# Mutational analysis of a minibinder against the UPF0102 protein ENH93_03745

Target, ENH93_03745 from Gammaproteobacteria (possibly one domain of it): MKPNDNTRHQSGPQPVAPAKRRATGLAHEVLAAQYLTRQGLHLIESNFNCRVGEIDLIMKDEDTLVFVEVRYRTRADFMDPVTSVDYRKQKKLLRSATTYLKYRGLTDRVPCRIDVLGIRQSGRQGETEFNWIKNAIQQRY

Starting 72-residue minibinder: PLSLKELVEKVLKLLGYKEEDAIEMKGMYGFWVPKSMKKEVEEILKGQNVEMLILRQNENMYFVVIFEKEEQ

In silico complex, binder last:
């Protein structure tokens, strides 16, 4: 079962809910970028797409290039962000990061890592919470 | 009629923010707004072709994103 299989015209008038879901998804990436910038990282690029996958955020932590996957939909996404990114998505992230490095001429030239960031709200009126797992996804040998 | 960027600049000016206090990505501008200023921000955006989404909050702040309304 695959999401958003319906990229042609949707049935009837364009539903507000699909557009709002896309806006909400992108808005969480904006929030993630804001949070990470406050933590001292610098935004390099967002939503890098290639044939093998996509990367939500590309940030810089001093000399280290950081690829970030943002998780925000479920309790598990926040409580255990690494496990919430399944094996196929992890492989796509690794391949996309490699492709990005090649595209930018950075292969073997900079240290890099892949982080996962979980986001949730503590209750309706509580604090926005972040669970930032550095170097969360690594090449398996 | 003001552009998205011009509207956001007005909001940032109202809040006493600098341009770098907002993150701009893929046609969205995101930043924290004091809850006490929500009405004033809404007034700037009133009648414009933009939408403000209140995504998350802290005790005294909303994280909002502002973007152009999607056309049908």
């Amino acid at each position: 079962m695959k999401p958003n299989d319906n990229t042609r015209h949707q049935s009837g008038p364009q539903p507000v809910a699909p557009a709002k879901r896309r806006a909400t998804g992108l808005a969480h990436e904006v929030l993630a970028a804001q949070y990470l910038t406050r933590q001292g990282l610098h935004l390099i690029e967002s939503n890098f797409n290639c044939r093998v996958g996509e990367i939500d955020l590309i940030m810089k932590d001093e000399d280290t290039l950081v690829f970030v996957e943002v998780r925000y939909r479920t309790r598990a996404d926040f409580m255990d962000p690494v496990t919430s990114v399944d094996y196929r998505k992890q492989k796509k992230l690794l391949r996309s990061a490699t492709t990005y490095l090649k595209y930018r001429g950075l292969t073997d030239r900079v240290p890099c890592r892949i982080d996962v960031l979980g986001i949730r709200q503590s209750g309706r009126q509580g604090e926005t919470e972040f669970n930032w797992i550095k170097n969360a996804i690594q090449q398996r040998y | 009629p003001l552009s998205l960027k011009e509207l956001v600049e007005k909001v940032l000016k109202l809040l006493g923010y600098k341009e770098e206090d907002a993150i701009e990505m893929k046609g969205m501008y995101g930043f924290w707004v004091p809850k006490s200023m929500k009405k004033e921000v809404e007034e700037i955006l009133k009648g414009q072709n933009v939408e403000m989404l209140i995504l998350r909050q802290n005790e005294n702040m909303y994280f909002v994103v502002i973007f152009e309304k999607e056309e049908q």

The site combines a helical stretch of the target, from Ala23 to Arg38, with nearby strands and loops. Four binder strands lie against it, and binder residues 57–59 meet the target near Gln121 and Thr128. All structures are computer models, and every effect on binding is predicted from them rather than measured. Each step mutates the parent, meaning the best design so far.

## 1. N58Q

Binder Asn58, in a loop, rests on target Glu127 and hydrogen-bonds to the backbone of Thr128. The N58Q variant is predicted to bind far more weakly than the parent and has no reliable docked position. Glutamine keeps the amide but adds a methylene, which may carry it past its backbone partner.

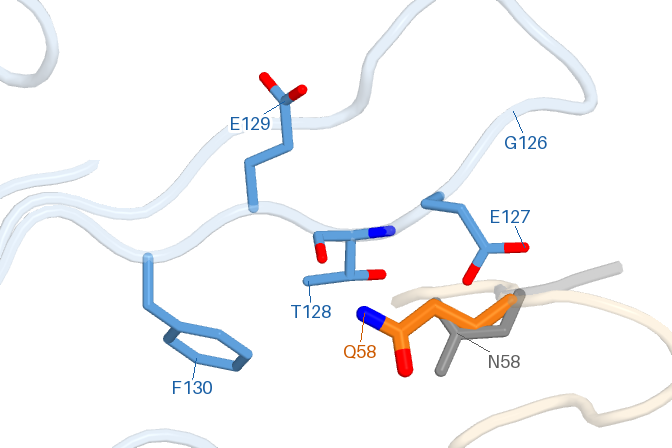
N58Q on the parent's pose near target Glu127 and Thr128, with the old side chain gray, the new one orange and target residues blue. Here and below, any dashes link polar atoms that lie close in one sampled model; the description keeps to bonds found in a majority of the models.

## 2. L53E+F67V

Binder Leu53, in strand 3, grazes target Lys20, Ala23, Thr24 and Ala27, while binder Phe67, in strand 4, packs against Ala23. The double substitution is essentially neutral for predicted affinity, and the parent stays.

Glu53 and Val67 only brush the target. Binder Asp21 gains a backbone hydrogen bond to target Gln34 and a salt bridge to Arg38, but binder Leu55 leaves target His28 and Leu31. Such gains and losses may cancel.

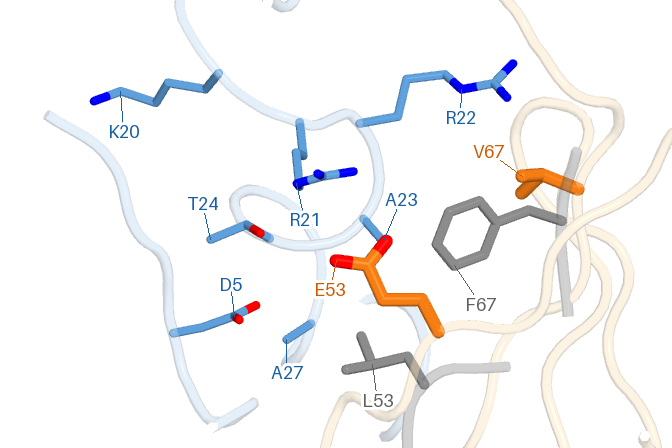
L53E+F67V beside target Arg21, Arg22, Ala23 and Thr24.

## 3. F63V+Q72H

Binder Phe63, in strand 4, covers target Val30, Leu31 and Gln34; the terminal Gln72 makes no lasting contact. The model suggests that F63V+Q72H leaves affinity much lower than before, and it cannot place the binder with confidence. Valine may be too small to cover this patch, although neither mutation is tested alone.

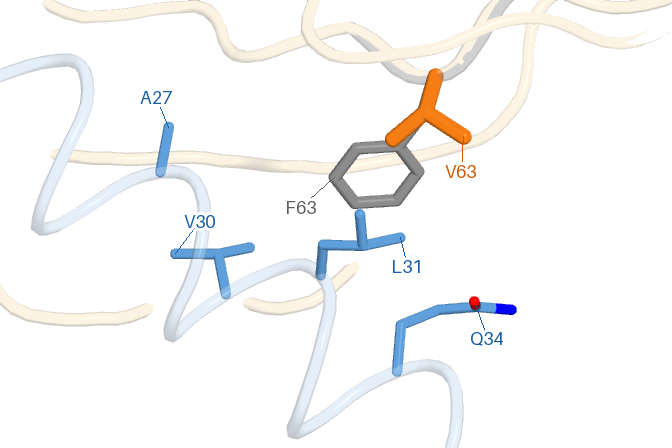
F63V on the parent's pose, with target Val30, Leu31 and Gln34.

## 4. M28P+E70D

Binder Met28, in strand 2, lies across target Ala23, Leu26, Ala27 and Val30, and Glu70 of the binder's tail skims target Ala19 and Arg22. The predicted effect is a large loss of binding, with no dependable complex. Proline removes a long hydrophobic side chain and could distort the strand, but E70D may also contribute.

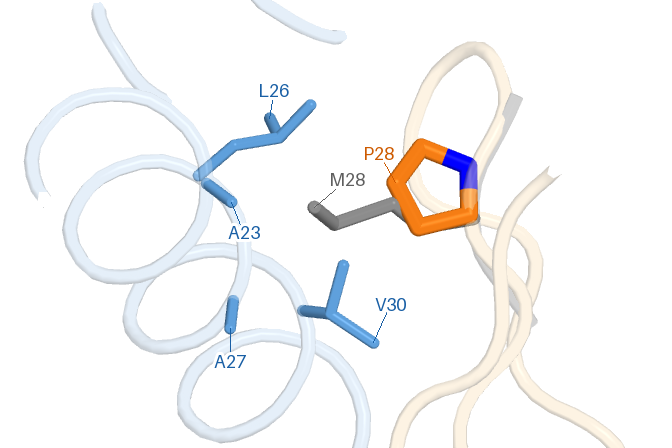
M28P on the parent's pose, with target Ala23, Leu26, Ala27 and Val30.

## 5. K26A+E70F

Binder Lys26, in a loop, leans on target Asn47, while binder Glu70 lies at the fringe of the site. This pair sharply reduces predicted affinity and leaves the binding mode uncertain. Alanine probably cannot reach Asn47, and phenylalanine puts a greasy ring in a charged tail; either could matter.

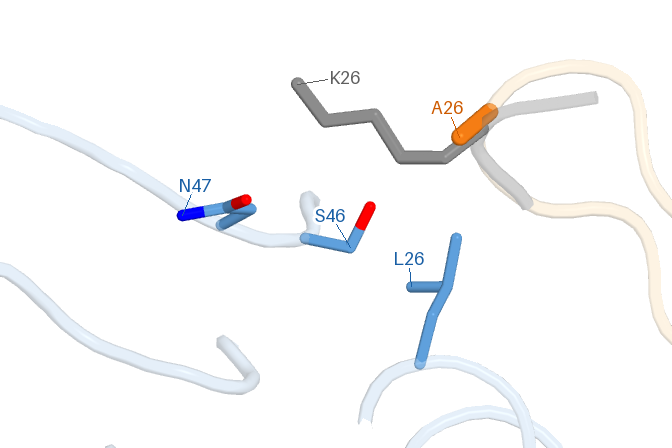
K26A on the parent's pose, with target Leu26, Ser46 and Asn47.

## 6. Q57E+N58T

Binder Gln57, in strand 3, hydrogen-bonds through its backbone to target Gln121 and Thr128 and through its side chain to the Arg124 backbone. Binder Asn58 contacts target Glu127 and Thr128. Modelled affinity ends up far below the parent's, and no convincing pose emerges. Glu57 would add negative charge near target Glu127, and threonine may not reproduce the asparagine's hydrogen bond.

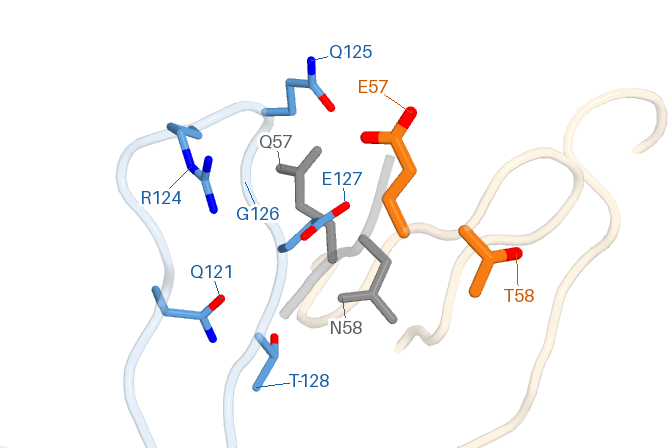
Q57E+N58T beside target Gln121, Arg124, Glu127 and Thr128.

## 7. E70G

Binder Glu70 has only glancing contact with target Ala19 and Arg22. Relative to the parent, E70G is expected to weaken binding greatly, and its placement is unresolved. The contacts do not explain so large an effect. This sensitivity also cautions against blaming steps 4 and 5 on M28P and K26A alone.

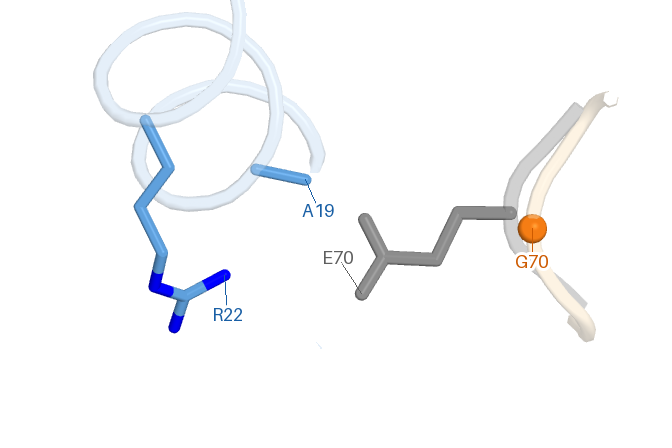
E70G on the parent's pose, with target Ala19 and Arg22.

## 8. E59L

Binder Glu59, in a loop, makes a backbone hydrogen bond to target Glu127, and their negative charges sit close together. The E59L substitution strongly reduces predicted affinity, and the model settles on no trustworthy arrangement. Removing a repulsion would seem helpful, so the contacts offer little explanation; glutamate may support the loop's shape.

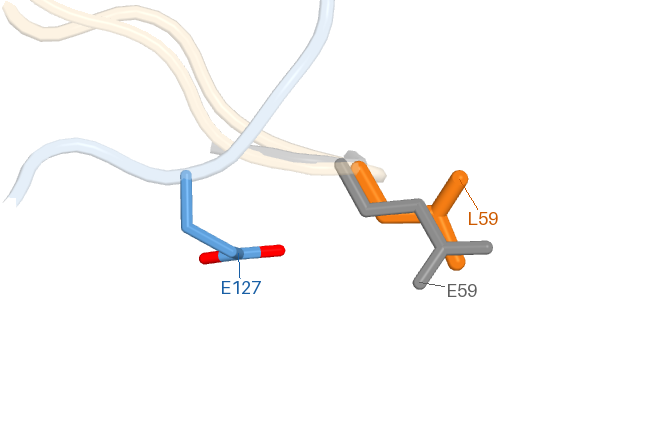
E59L on the parent's pose, with target Glu127.

## 9. M25Q+E59F

Binder Met25, in strand 1, nestles among target Glu29, Val30, Leu43, Ser46 and Leu57, while binder Glu59 neighbors target Glu127. The model puts affinity far lower than before and gives no reliable complex. A polar amide probably suits this partly hydrophobic pocket poorly, but step 8 shows that replacing Glu59 can be costly by itself.

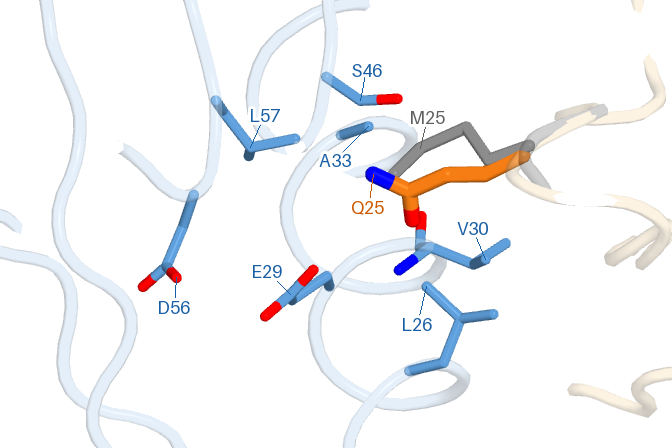
M25Q on the parent's pose, with target Glu29, Val30, Ser46 and Leu57.

## 10. P1M+L53M

Binder Pro1 has no stable contact, and binder Leu53 only skims the target helix around Ala23 and Thr24. The variant is predicted to improve binding and becomes the parent.

Met53 now packs against target Ala23 and Thr24, while Met1 stays unengaged. The flexible, unbranched methionine plausibly fits this shallow surface better than leucine, though P1M may share the credit.

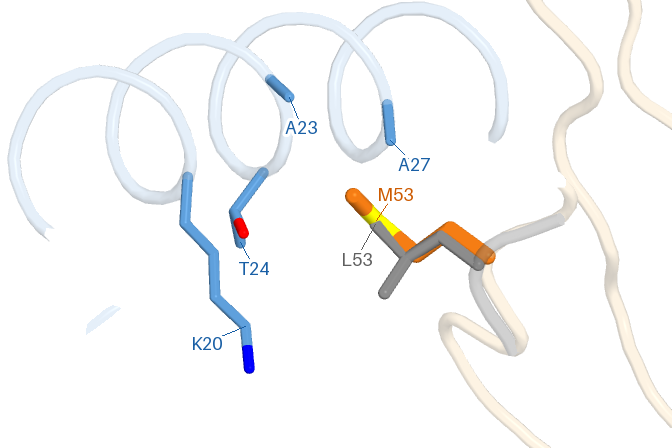
L53M beside target Lys20, Ala23, Thr24 and Ala27.

## 11. K26P+M53L

Binder Lys26 touches target Asn47, and binder Met53 sits on target Ala23 and Thr24. These substitutions greatly reduce computed affinity, leaving no well-defined pose. The starting design docks with Leu53, so suspicion falls mainly on proline, which could constrain the loop and lose the Asn47 contact.

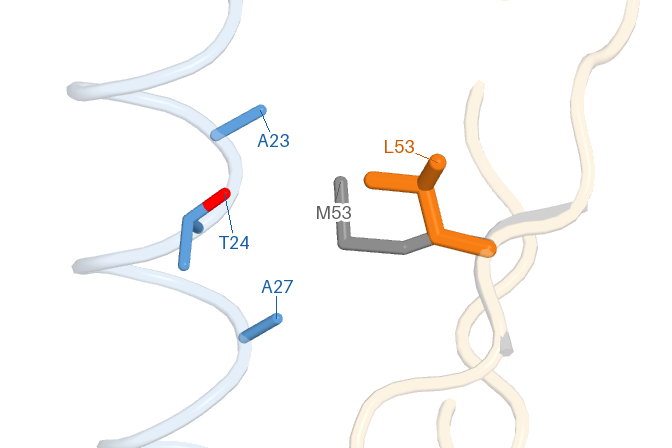
M53L on the parent's pose, with target Ala23, Thr24 and Ala27.

## 12. F63Y

The ring of binder Phe63 lies on target Val30, Leu31 and Gln34. The model suggests that F63Y leaves affinity higher than before, and the mutation is carried forward.

Tyr63 keeps all three contacts and adds a hydrogen bond to target Gln34. That residue also gains a bond to the backbone of binder Asp21 and loses one to binder Trp32. Tyrosine likely suits this spot because its ring covers the hydrophobic patch while its hydroxyl reaches the polar rim.

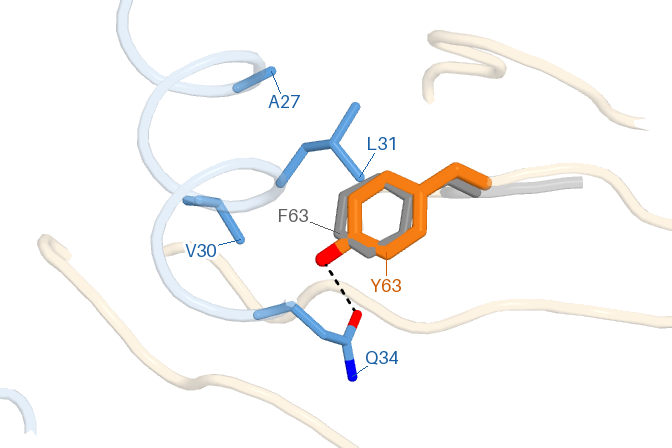
F63Y beside target Val30, Leu31 and Gln34.

## 13. W32N+Q57E

Binder Trp32, in strand 2, now rests on target Leu31, and the backbone of binder Gln57 bonds to target Gln121 and Thr128. Predicted binding falls far short of the parent's.

The binder shifts, and neither new residue holds a lasting contact. Binder Leu55 trades target His28 for a backbone bond to Gln121, and binder Met25 leaves target Leu43. Both variants carrying Glu57 fare poorly, perhaps through repulsion from target Glu127, but losing the large tryptophan could equally be responsible here.

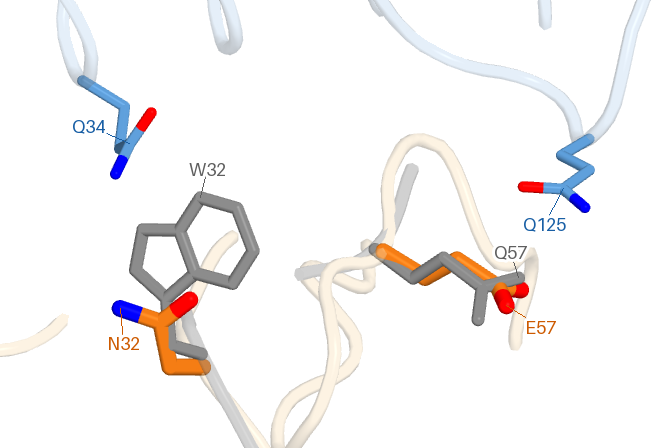
W32N+Q57E with the parent laid onto the variant's pose, near target Gln34 and Gln125.

## 14. M53L+V65F

Binder Met53 contacts target Ala23 and Thr24, and binder Val65, in strand 4, faces target Ala27. The pair markedly reduces predicted affinity, and docking becomes unreliable. Since earlier designs accommodate Leu53, the likelier cause is a phenylalanine too bulky for the space against the helix.

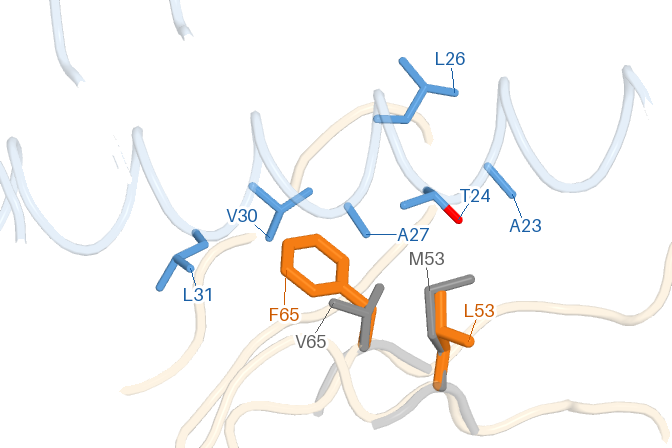
M53L+V65F on the parent's pose, with target Ala23, Thr24, Ala27 and Val30.

## 15. I23F+N58E

Binder Ile23, in strand 1, packs against target Val30, Ala33 and Gln34. Binder Asn58 rests on target Glu127 and hydrogen-bonds to both the backbone and side chain of Thr128. Modelled affinity is much lower than before, with no credible pose. The ring may crowd the helix, while Glu58, like Gln58 in step 1, may be too long and also brings a charge that would repel Glu127.

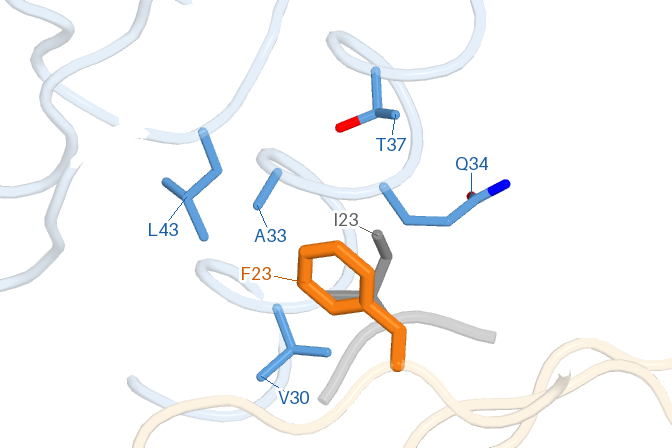
I23F beside target Val30, Ala33 and Gln34.

## 16. M53G+E59D

Binder Met53 covers target Ala23 and Thr24, and binder Glu59 sits near the like charge of target Glu127. The variant is expected to bind far less well and cannot be positioned with confidence. Glycine removes the packing and may loosen the strand, while aspartate keeps the charge on a shorter side chain. Their effects cannot be separated.

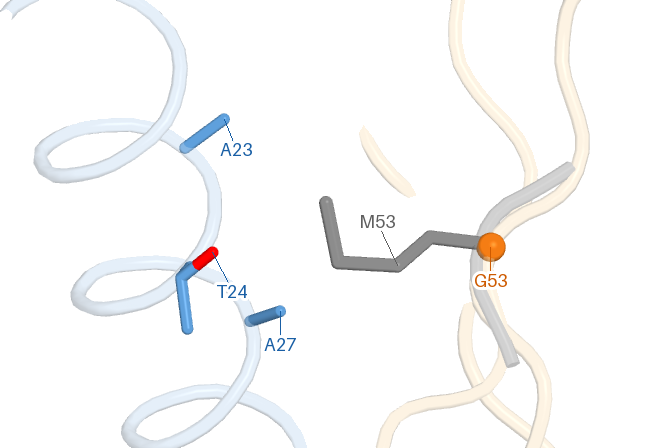
M53G on the parent's pose, with target Ala23, Thr24 and Ala27.

## 17. R56Y+M61Q

Binder Arg56, in strand 3, packs against target His28 and Leu31 and hydrogen-bonds to His28 and the Arg73 backbone. Binder Met61, in strand 4, has no persistent contact. The double substitution enhances predicted affinity, and both mutations are kept.

Tyr56 gives up the Arg73 bond but preserves the His28 and Leu31 interactions, and it also packs against target Ile119, Arg120, Gln121 and Thr128. The ring appears to fill the space between helix and strands. Gln61 stays off the target, although an indirect contribution cannot be excluded.

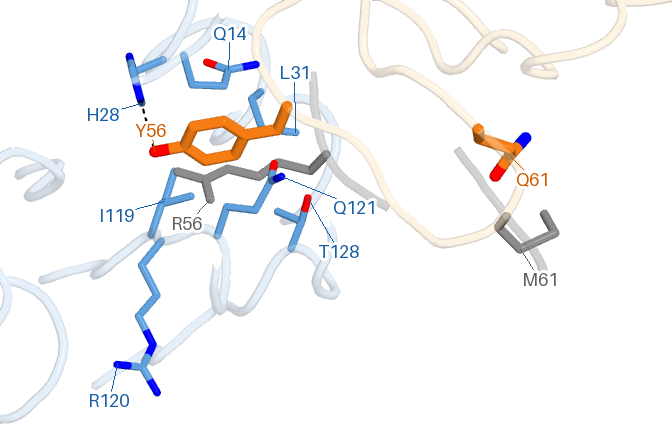
R56Y+M61Q with target His28, Leu31, Ile119, Arg120, Gln121 and Thr128.

## Final design and what the target favors

The best design carries P1M+L53M+R56Y+M61Q+F63Y. It has a confidently modelled interface and is predicted to bind far better than the starting design.

Final sequence: MLSLKELVEKVLKLLGYKEEDAIEMKGMYGFWVPKSMKKEVEEILKGQNVEMMILYQNENQYYVVIFEKEEQ

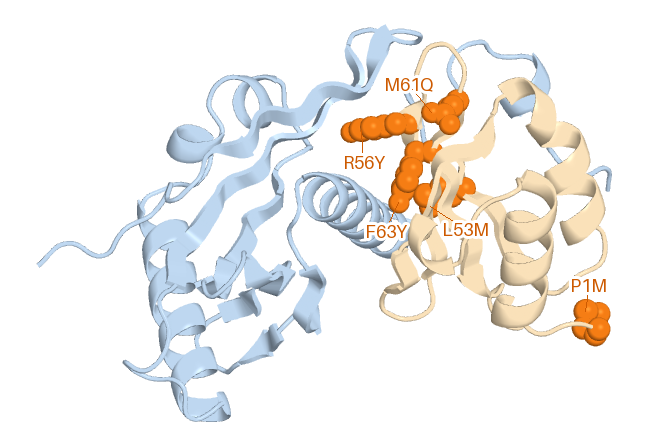
The final complex, with the target pale blue, the binder pale orange and side chains that differ from the start as orange spheres.

The predictions favor a hydrophobic binder face along the target helix, formed by Ile23, Met25, Met28, Met53, Leu55 and a compact Val65. They also favor rings that both pack and hydrogen-bond: binder Tyr63 at target Val30, Leu31 and Gln34, and binder Tyr56 between target His28 and the strands bearing Ile119 and Thr128. At the edges, the binder's Gln57 backbone and short Asn58 amide engage target Gln121 and Thr128, and binder Glu51 forms a salt bridge with target Lys20.

The predictions disfavor replacing binder Asn58, Glu59 or Glu70, each of which is sensitive to a single mutation. More tentatively, because the evidence comes from paired mutations, they argue against proline at binder positions 26 and 28, bulky rings at 23 and 65, small side chains at 32, 53 and 63, a polar residue at 25, and added negative charge near target Glu127.